The target is ferredoxin from Actinomycetes.

Target sequence: MTYVITEACVDVLDKTCIKECPVDCIYEGERMMYIHPAECIDCGACEPVCPVEAIHYETDLPDGVRHYQQINADFFSEIGSPGGARRVGKLSADPPIVKNLELRSGTGGR

Starting minibinder sequence: SKRRLLRRLRRLRRLRRRMRRMFRRRGEGNPEAARILRKGNRAIDAMEEIVNAEDYDEPDNLRKAAIFALMAERKGRRLARLLQ

Backbone model:
Amino acid sequence: MTYVITEACVDVLDKTCIKECPVDCIYEGERMMYIHPAECIDCGACEPVCPVEAIHYETDLPDGVRHYQQINADFFSEIGSPGGARRVGKLSADPPIVKNLELRSGTGGR
Amino acid sequence: SKRRLLRRLRRLRRLRRRMRRMFRRRGEGNPEAARILRKGNRAIDAMEEIVNAEDYDEPDNLRKAAIFALMAERKGRRLARLLQ
Repeated sequence: MTYVITEACVDVLDKTCIKECPVDCIYEGERMMYIHPAECIDCGACEPVCPVEAIHYETDLPDGVRHYQQINADFFSEIGSPGGARRVGKLSADPPIVKNLELRSGTGGR
Repeated sequence: SKRRLLRRLRRLRRLRRRMRRMFRRRGEGNPEAARILRKGNRAIDAMEEIVNAEDYDEPDNLRKAAIFALMAERKGRRLARLLQ
């Protein structure tokens, strides 16, 4: 199990969560942040600091965003496990389902 | 306080051996058990890296070390429950 970043992060990219991750497993895409499911140690330090409440433990995912579990994993499908977000910086690896989201069609938190 | 961290790390290294033994005996072929073992090992490796660093006693590093120790211990308990 892992923590998951969901649609509420899309086009927000607050990044406070990065500062809290002790293993540096939260990576920046072009439209949202992504948690590496294998690098995450499930500590939960990132969850309470997200201002749009985009981060959930896998078993607590709201029904409307459960597919974000796979979306976070898919971000890493070609880059594997870099071993730290600071090593790679921002990546143009957003999965198509995120890339193709309309800017104004999302679930509204801002 | 380095002595206390070294004692805690020694305990975690024993935990790592126990988790590996448990996995070898009862956990092979179980993907959840493999994930728990991998994440527990990752936490212990990260703790070891902090303890061996010259700046081990920076407050942020001490906080991280405490997180890693607690997570490793939780993974050990979870693995035992899963495989009993």

Every structure and binding outcome here comes from computation rather than experiment.

## Mutant 1: R42Y and F68W

Binder R42, on helix 2, hydrogen-bonds to the backbone of target V23 and E39 and lies against both and I41. Binder F68, on helix 3, covers target P22, V23 and I41. Checked in silico, the pair looks like a major downgrade from the starting design, which remains the incumbent. No reliable binding arrangement emerges. Lost arginine hydrogen bonds or crowding by tryptophan could be responsible.

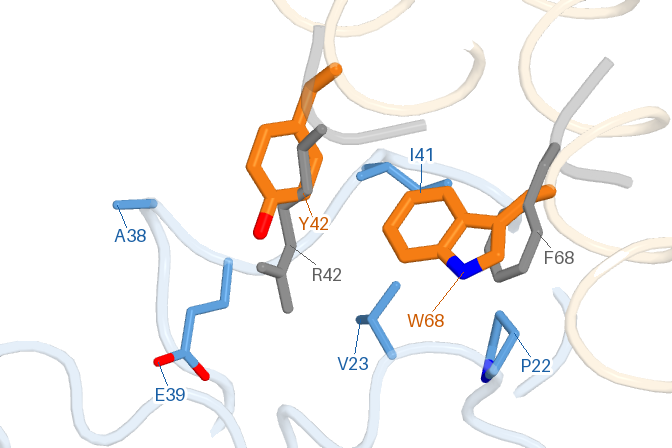
R42Y and F68W, with old side chains in gray, new ones in orange, and target P22, V23, A38, E39 and I41 in blue. The close-ups each come from a single predicted structure, whose polar contacts are dashed; only those that persist from model to model count as bonds in the text.

## Mutant 2: N52E, A53S and F68H

Binder N52 on helix 2 and loop residue A53 make no lasting target contact, while F68 covers a nonpolar patch. The mutant is predicted to underperform the incumbent badly and cannot be placed with confidence. Polar histidine may suit that patch poorly, though the other mutations could contribute.

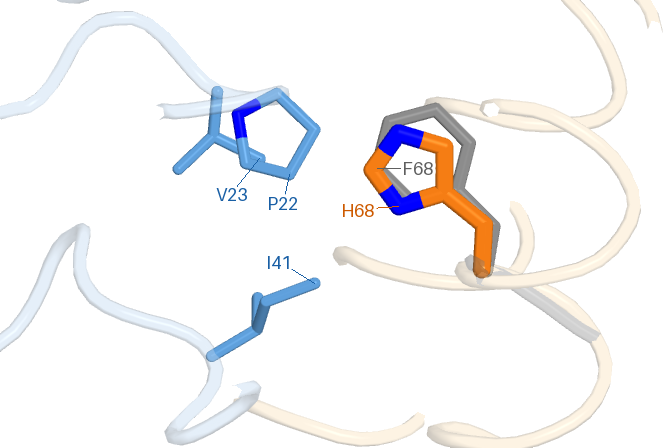
F68H laid onto the incumbent's pose, beside target P22, V23 and I41.

## Mutant 3: K39M

Binder K39, on helix 2, hydrogen-bonds to the backbone of target M1, P37 and C40 and forms a salt bridge with target D42. The K39M mutation severely compromises predicted affinity, leaving no dependable pose. Methionine has similar reach but cannot donate side-chain hydrogen bonds or pair with an acid, so lysine's charged tip is probably what matters.

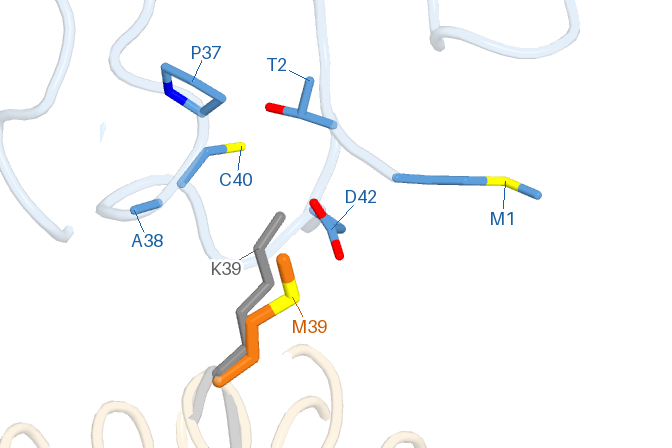
K39M laid onto the incumbent's pose, near target M1, P37, C40 and D42.

## Mutant 4: E32G and K39Y

On helix 2, binder E32 only grazes target M1, while K39 engages the target backbone and D42. In silico, the combination looks like a steep downgrade, and its placement is uncertain. Tyrosine's hydroxyl is unlikely to replace lysine's ammonium group, and glycine may also loosen the helix.

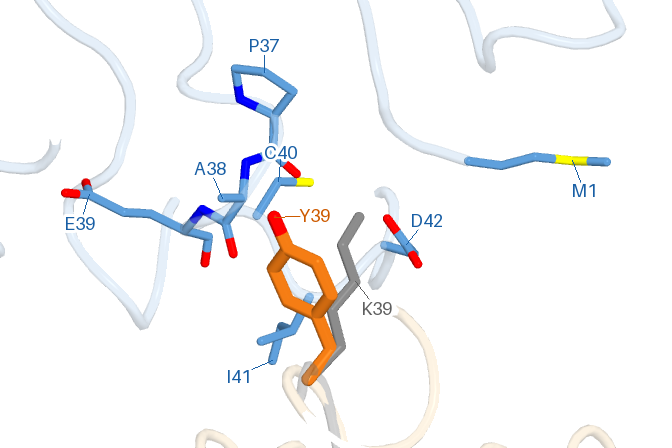
K39Y superimposed on the incumbent's pose, with target M1, P37, C40 and D42 among the residues shown.

## Mutant 5: E58D

Binder E58 sits in a loop without steady target contact. On assessment, the mutant is predicted to outperform the incumbent, and E58D is carried forward. The shorter acid also stays off the target, so contacts do not explain the gain.

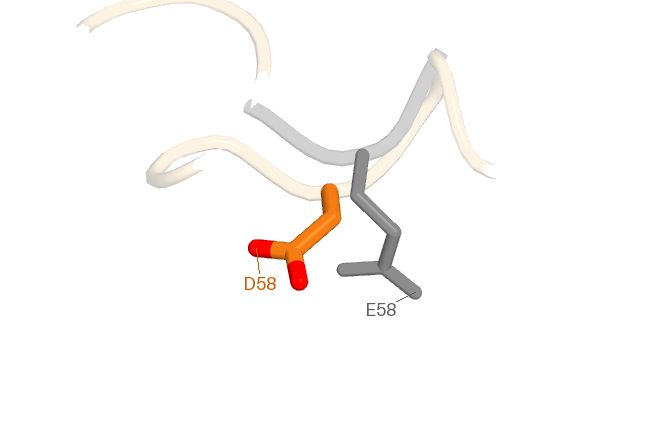
E58D, with no target residue close enough to draw.

## Mutant 6: L15I and L62Q

Neither binder L15 on helix 1 nor L62 on helix 3 consistently touches the target. Together the mutations boost predicted affinity, and both join the incumbent. The new side chains add no stable contact, leaving the cause and each mutation's share unknown.

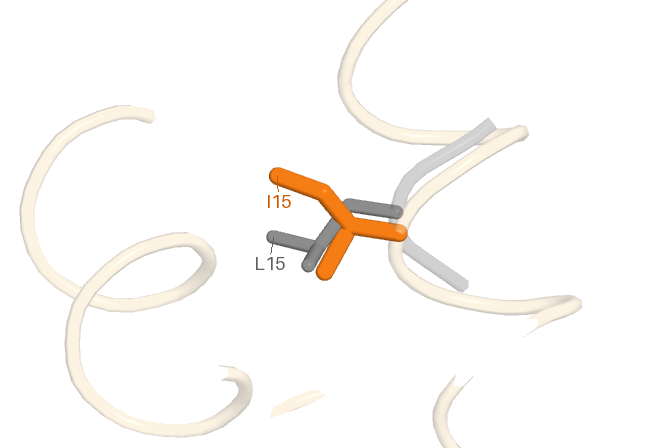
L15I, with no target residue near enough to appear.

## Mutant 7: K39L and R63K

Binder K39 holds the target backbone and D42, and in this incumbent binder R63, on helix 3, forms a salt bridge with target E20. Checked computationally, the pair looks like a large downgrade, with no trustworthy pose. R63K preserves charge whereas K39L removes it, making leucine the likelier cause, in line with K39M.

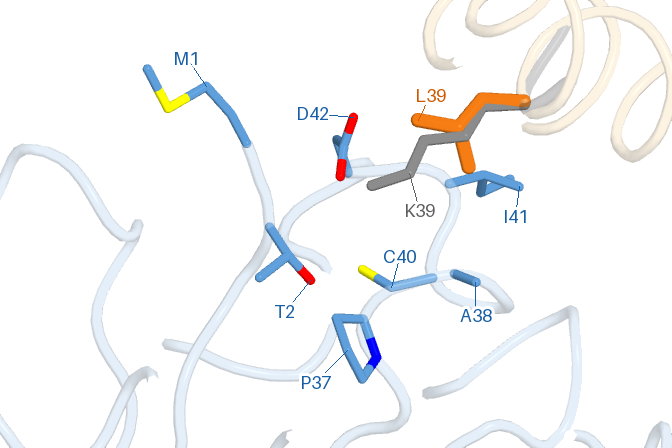
K39L laid onto the incumbent's pose, near target M1, P37, C40, I41 and D42.

## Mutant 8: A66L

Binder A66, on helix 3, has no regular partner on the target. The mutant is predicted to underperform the incumbent and is dropped. Leucine finds no partner either, so the contacts leave the loss unexplained.

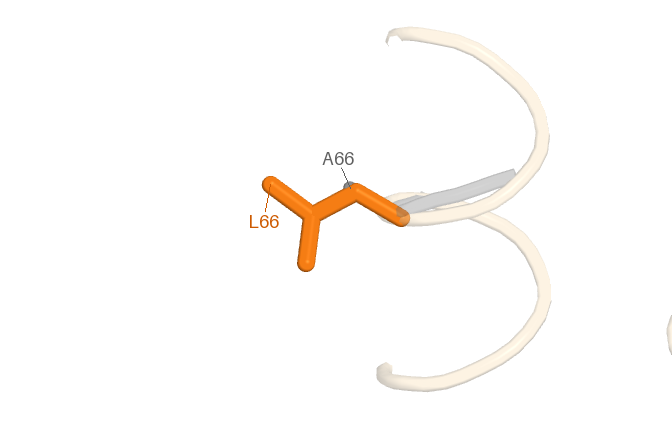
A66L, with no target residue within drawing range.

## Mutant 9: A46V

Binder A46, on helix 2, makes no sustained target contact. The A46V mutation sharply compromises predicted affinity, and no convincing complex results. No lost alanine contact accounts for this. Valine branches next to the backbone, which may strain the helix or its local packing.

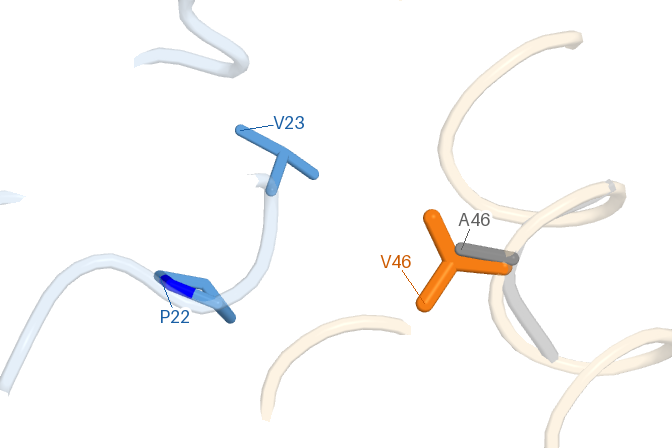
A46V superimposed on the incumbent's pose, beside target P22 and V23.

## Mutant 10: R35Y and I67W

Binder R35, on helix 2, brushes target M1, and binder I67, on helix 3, rests against target P22 and C43. In silico, this looks like a severe downgrade, without a well-defined binding mode. Tryptophan may be too large for isoleucine's place, but its effect cannot be separated from that of R35Y.

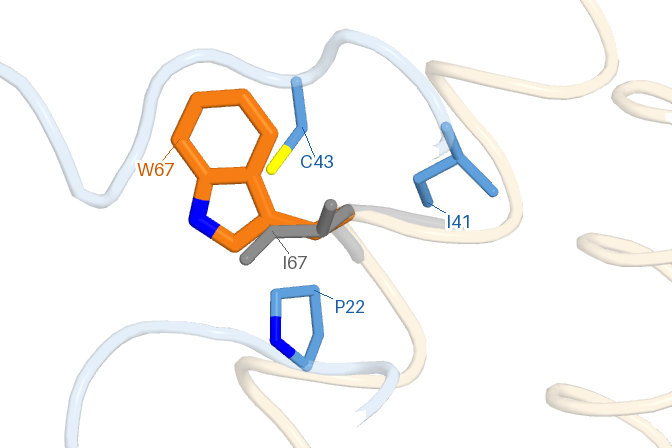
I67W laid onto the incumbent's pose, beside target P22, I41 and C43.

## Mutant 11: M47Y

Binder M47, on helix 2, does not steadily engage the target. Assessed computationally, the mutant falls short of the incumbent. Tyrosine likewise makes no lasting contact, so the cause may lie in the binder's own packing.

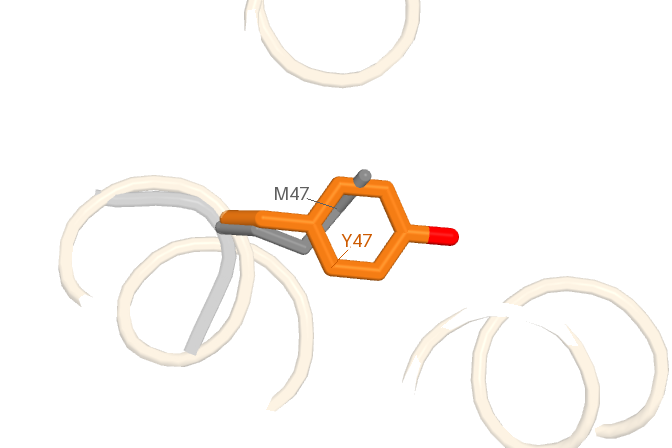
M47Y, with no target residue close enough to show.

## Mutant 12: K39T

A short polar residue replaces binder K39, the partner of target M1, P37, C40 and D42. The mutation greatly compromises predicted affinity. Threonine touches only target I41, while binder R35 takes over the backbone hydrogen bonds to target M1, P37 and C40. That exchange is apparently insufficient, perhaps because lysine's salt bridge goes unreplaced.

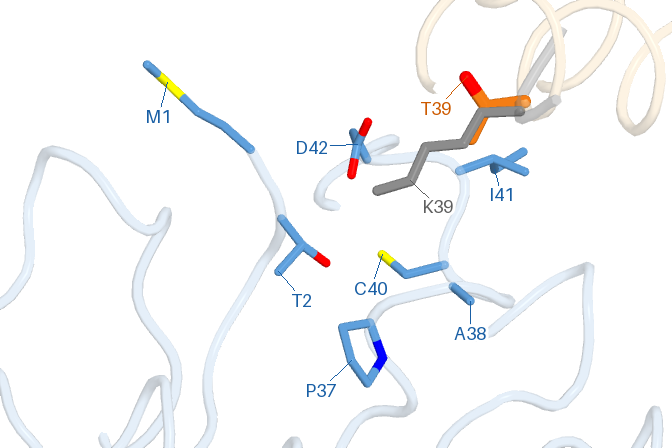
K39T near target M1, P37, C40, I41 and D42.

## Mutant 13: D57E, F68L and M71A

Binder loop residue D57 has no steady target contact. On helix 3, F68 covers target P22, V23 and I41, and binder M71 lies against target I41, D42 and C43. Checked in silico, the set looks like an upgrade, and all three mutations are carried forward.

Binder L68 keeps only target P22, and binder A71 only target I41. Elsewhere, binder K39 and A43 now meet target I41, binder K64 hydrogen-bonds to the backbone of target K19, and binder I67 leaves target P22. Smaller side chains may let the helices settle more favorably, though no single mutation can be credited.

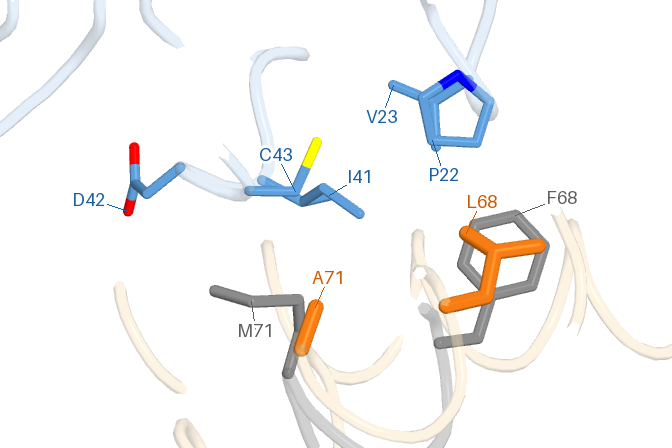
F68L and M71A beside target P22, V23, I41, D42 and C43.

## Mutant 14: K39L and A46W

Binder K39 now touches target I41 alongside its polar partners, and binder A46 skims target P22 and V23. The mutant is predicted to underperform the incumbent.

Leucine retains only target I41, while tryptophan lies against target V23 and D24. Binder R35 gains a hydrogen bond to the backbone of target M1 and a salt bridge to D42, and binder I67 regains target P22. However, binder R42, A43 and K64 lose their links to target V23, I41 and K19, respectively. The new contacts probably offset the missing lysine only partly. Since tryptophan can be accommodated here, size alone is a doubtful explanation for A46V.

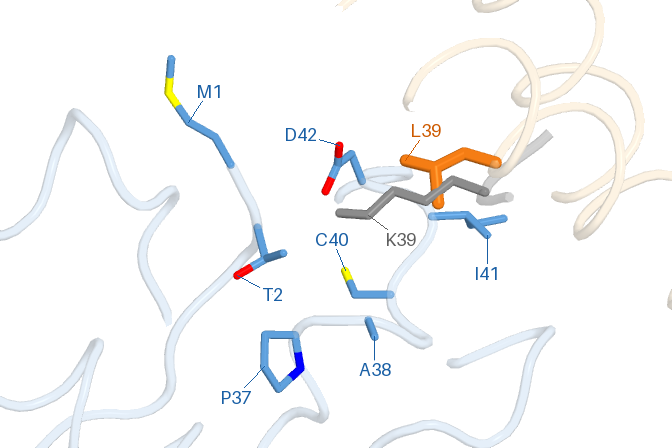
K39L near target M1, P37, C40, I41 and D42.

## Mutant 15: N41L

Binder N41, on helix 2, has no persistent target contact. The N41L mutation leaves predicted affinity about the same, and the incumbent stays. Leucine also remains unengaged, suggesting that this position matters little to the interface.

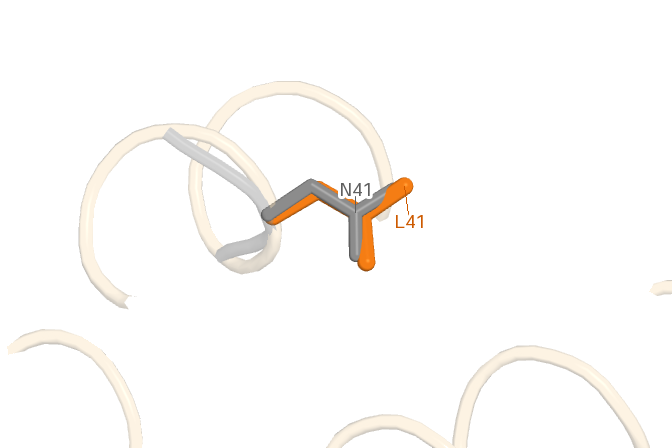
N41L, with no target residue near enough to draw.

## Mutant 16: R18E and A71M

Binder R18, on helix 1, lacks a steady target partner, while binder A71 touches target I41. In silico, the pair looks like a wash and is not kept. The restored methionine reaches target I41, D42 and C43, and binder R42 now touches target G83 and hydrogen-bonds to its backbone. Unless R18E masks an effect, binder position 71 seems to accept either size.

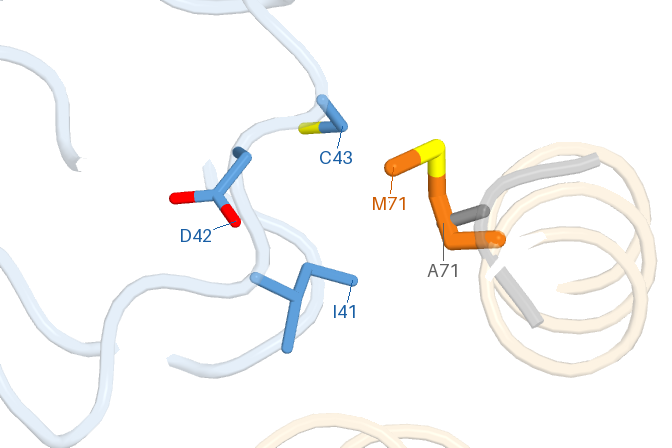
A71M beside target I41, D42 and C43.

## The resulting design

The best design is mutant 13, which carries L15I, D57E, E58D, L62Q, F68L and M71A. It is predicted to bind far better than the starting design, with a confidently modelled interface.

Final sequence: SKRRLLRRLRRLRRIRRRMRRMFRRRGEGNPEAARILRKGNRAIDAMEEIVNAEDYEDPDNQRKAAILALAAERKGRRLARLLQ

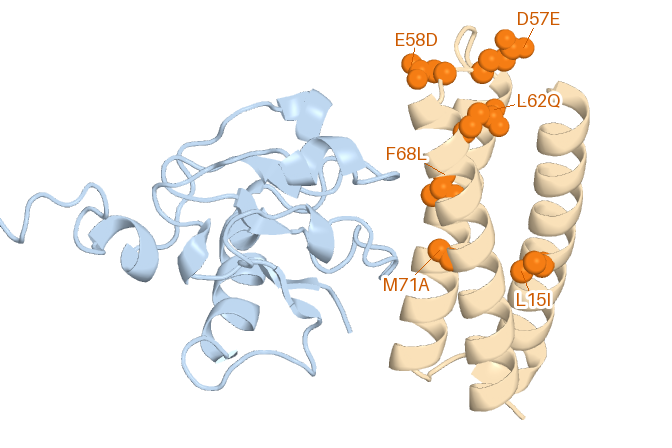
The final complex, with the target in pale blue, the binder in pale orange and side chains that differ from the start as orange spheres.

## What this target wants

The predictions most clearly favor lysine at binder position 39, where it hydrogen-bonds to the backbone of target M1, P37 and C40 and pairs with D42. Every mutant replacing it fares worse. The favored design also places positive charges at binder R63 and K75, opposite target E20 and D42. Binder R42 lays its long side chain across target V23, E39 and I41, while binder K64 reaches target P22 and the backbone of K19.

Against target P22, I41 and C43, the predictions favor modest nonpolar side chains: binder A43, I67, L68 and either alanine or methionine at 71. Tryptophan at 67 or 68, histidine at 68 and tyrosine at 42 are best avoided, although each appears only alongside other mutations.

Positions without steady target contact matter too. The predictions disfavor the binder mutations A46V, M47Y and A66L individually, and favor E58D and the L15I and L62Q pair, for reasons the contacts do not reveal.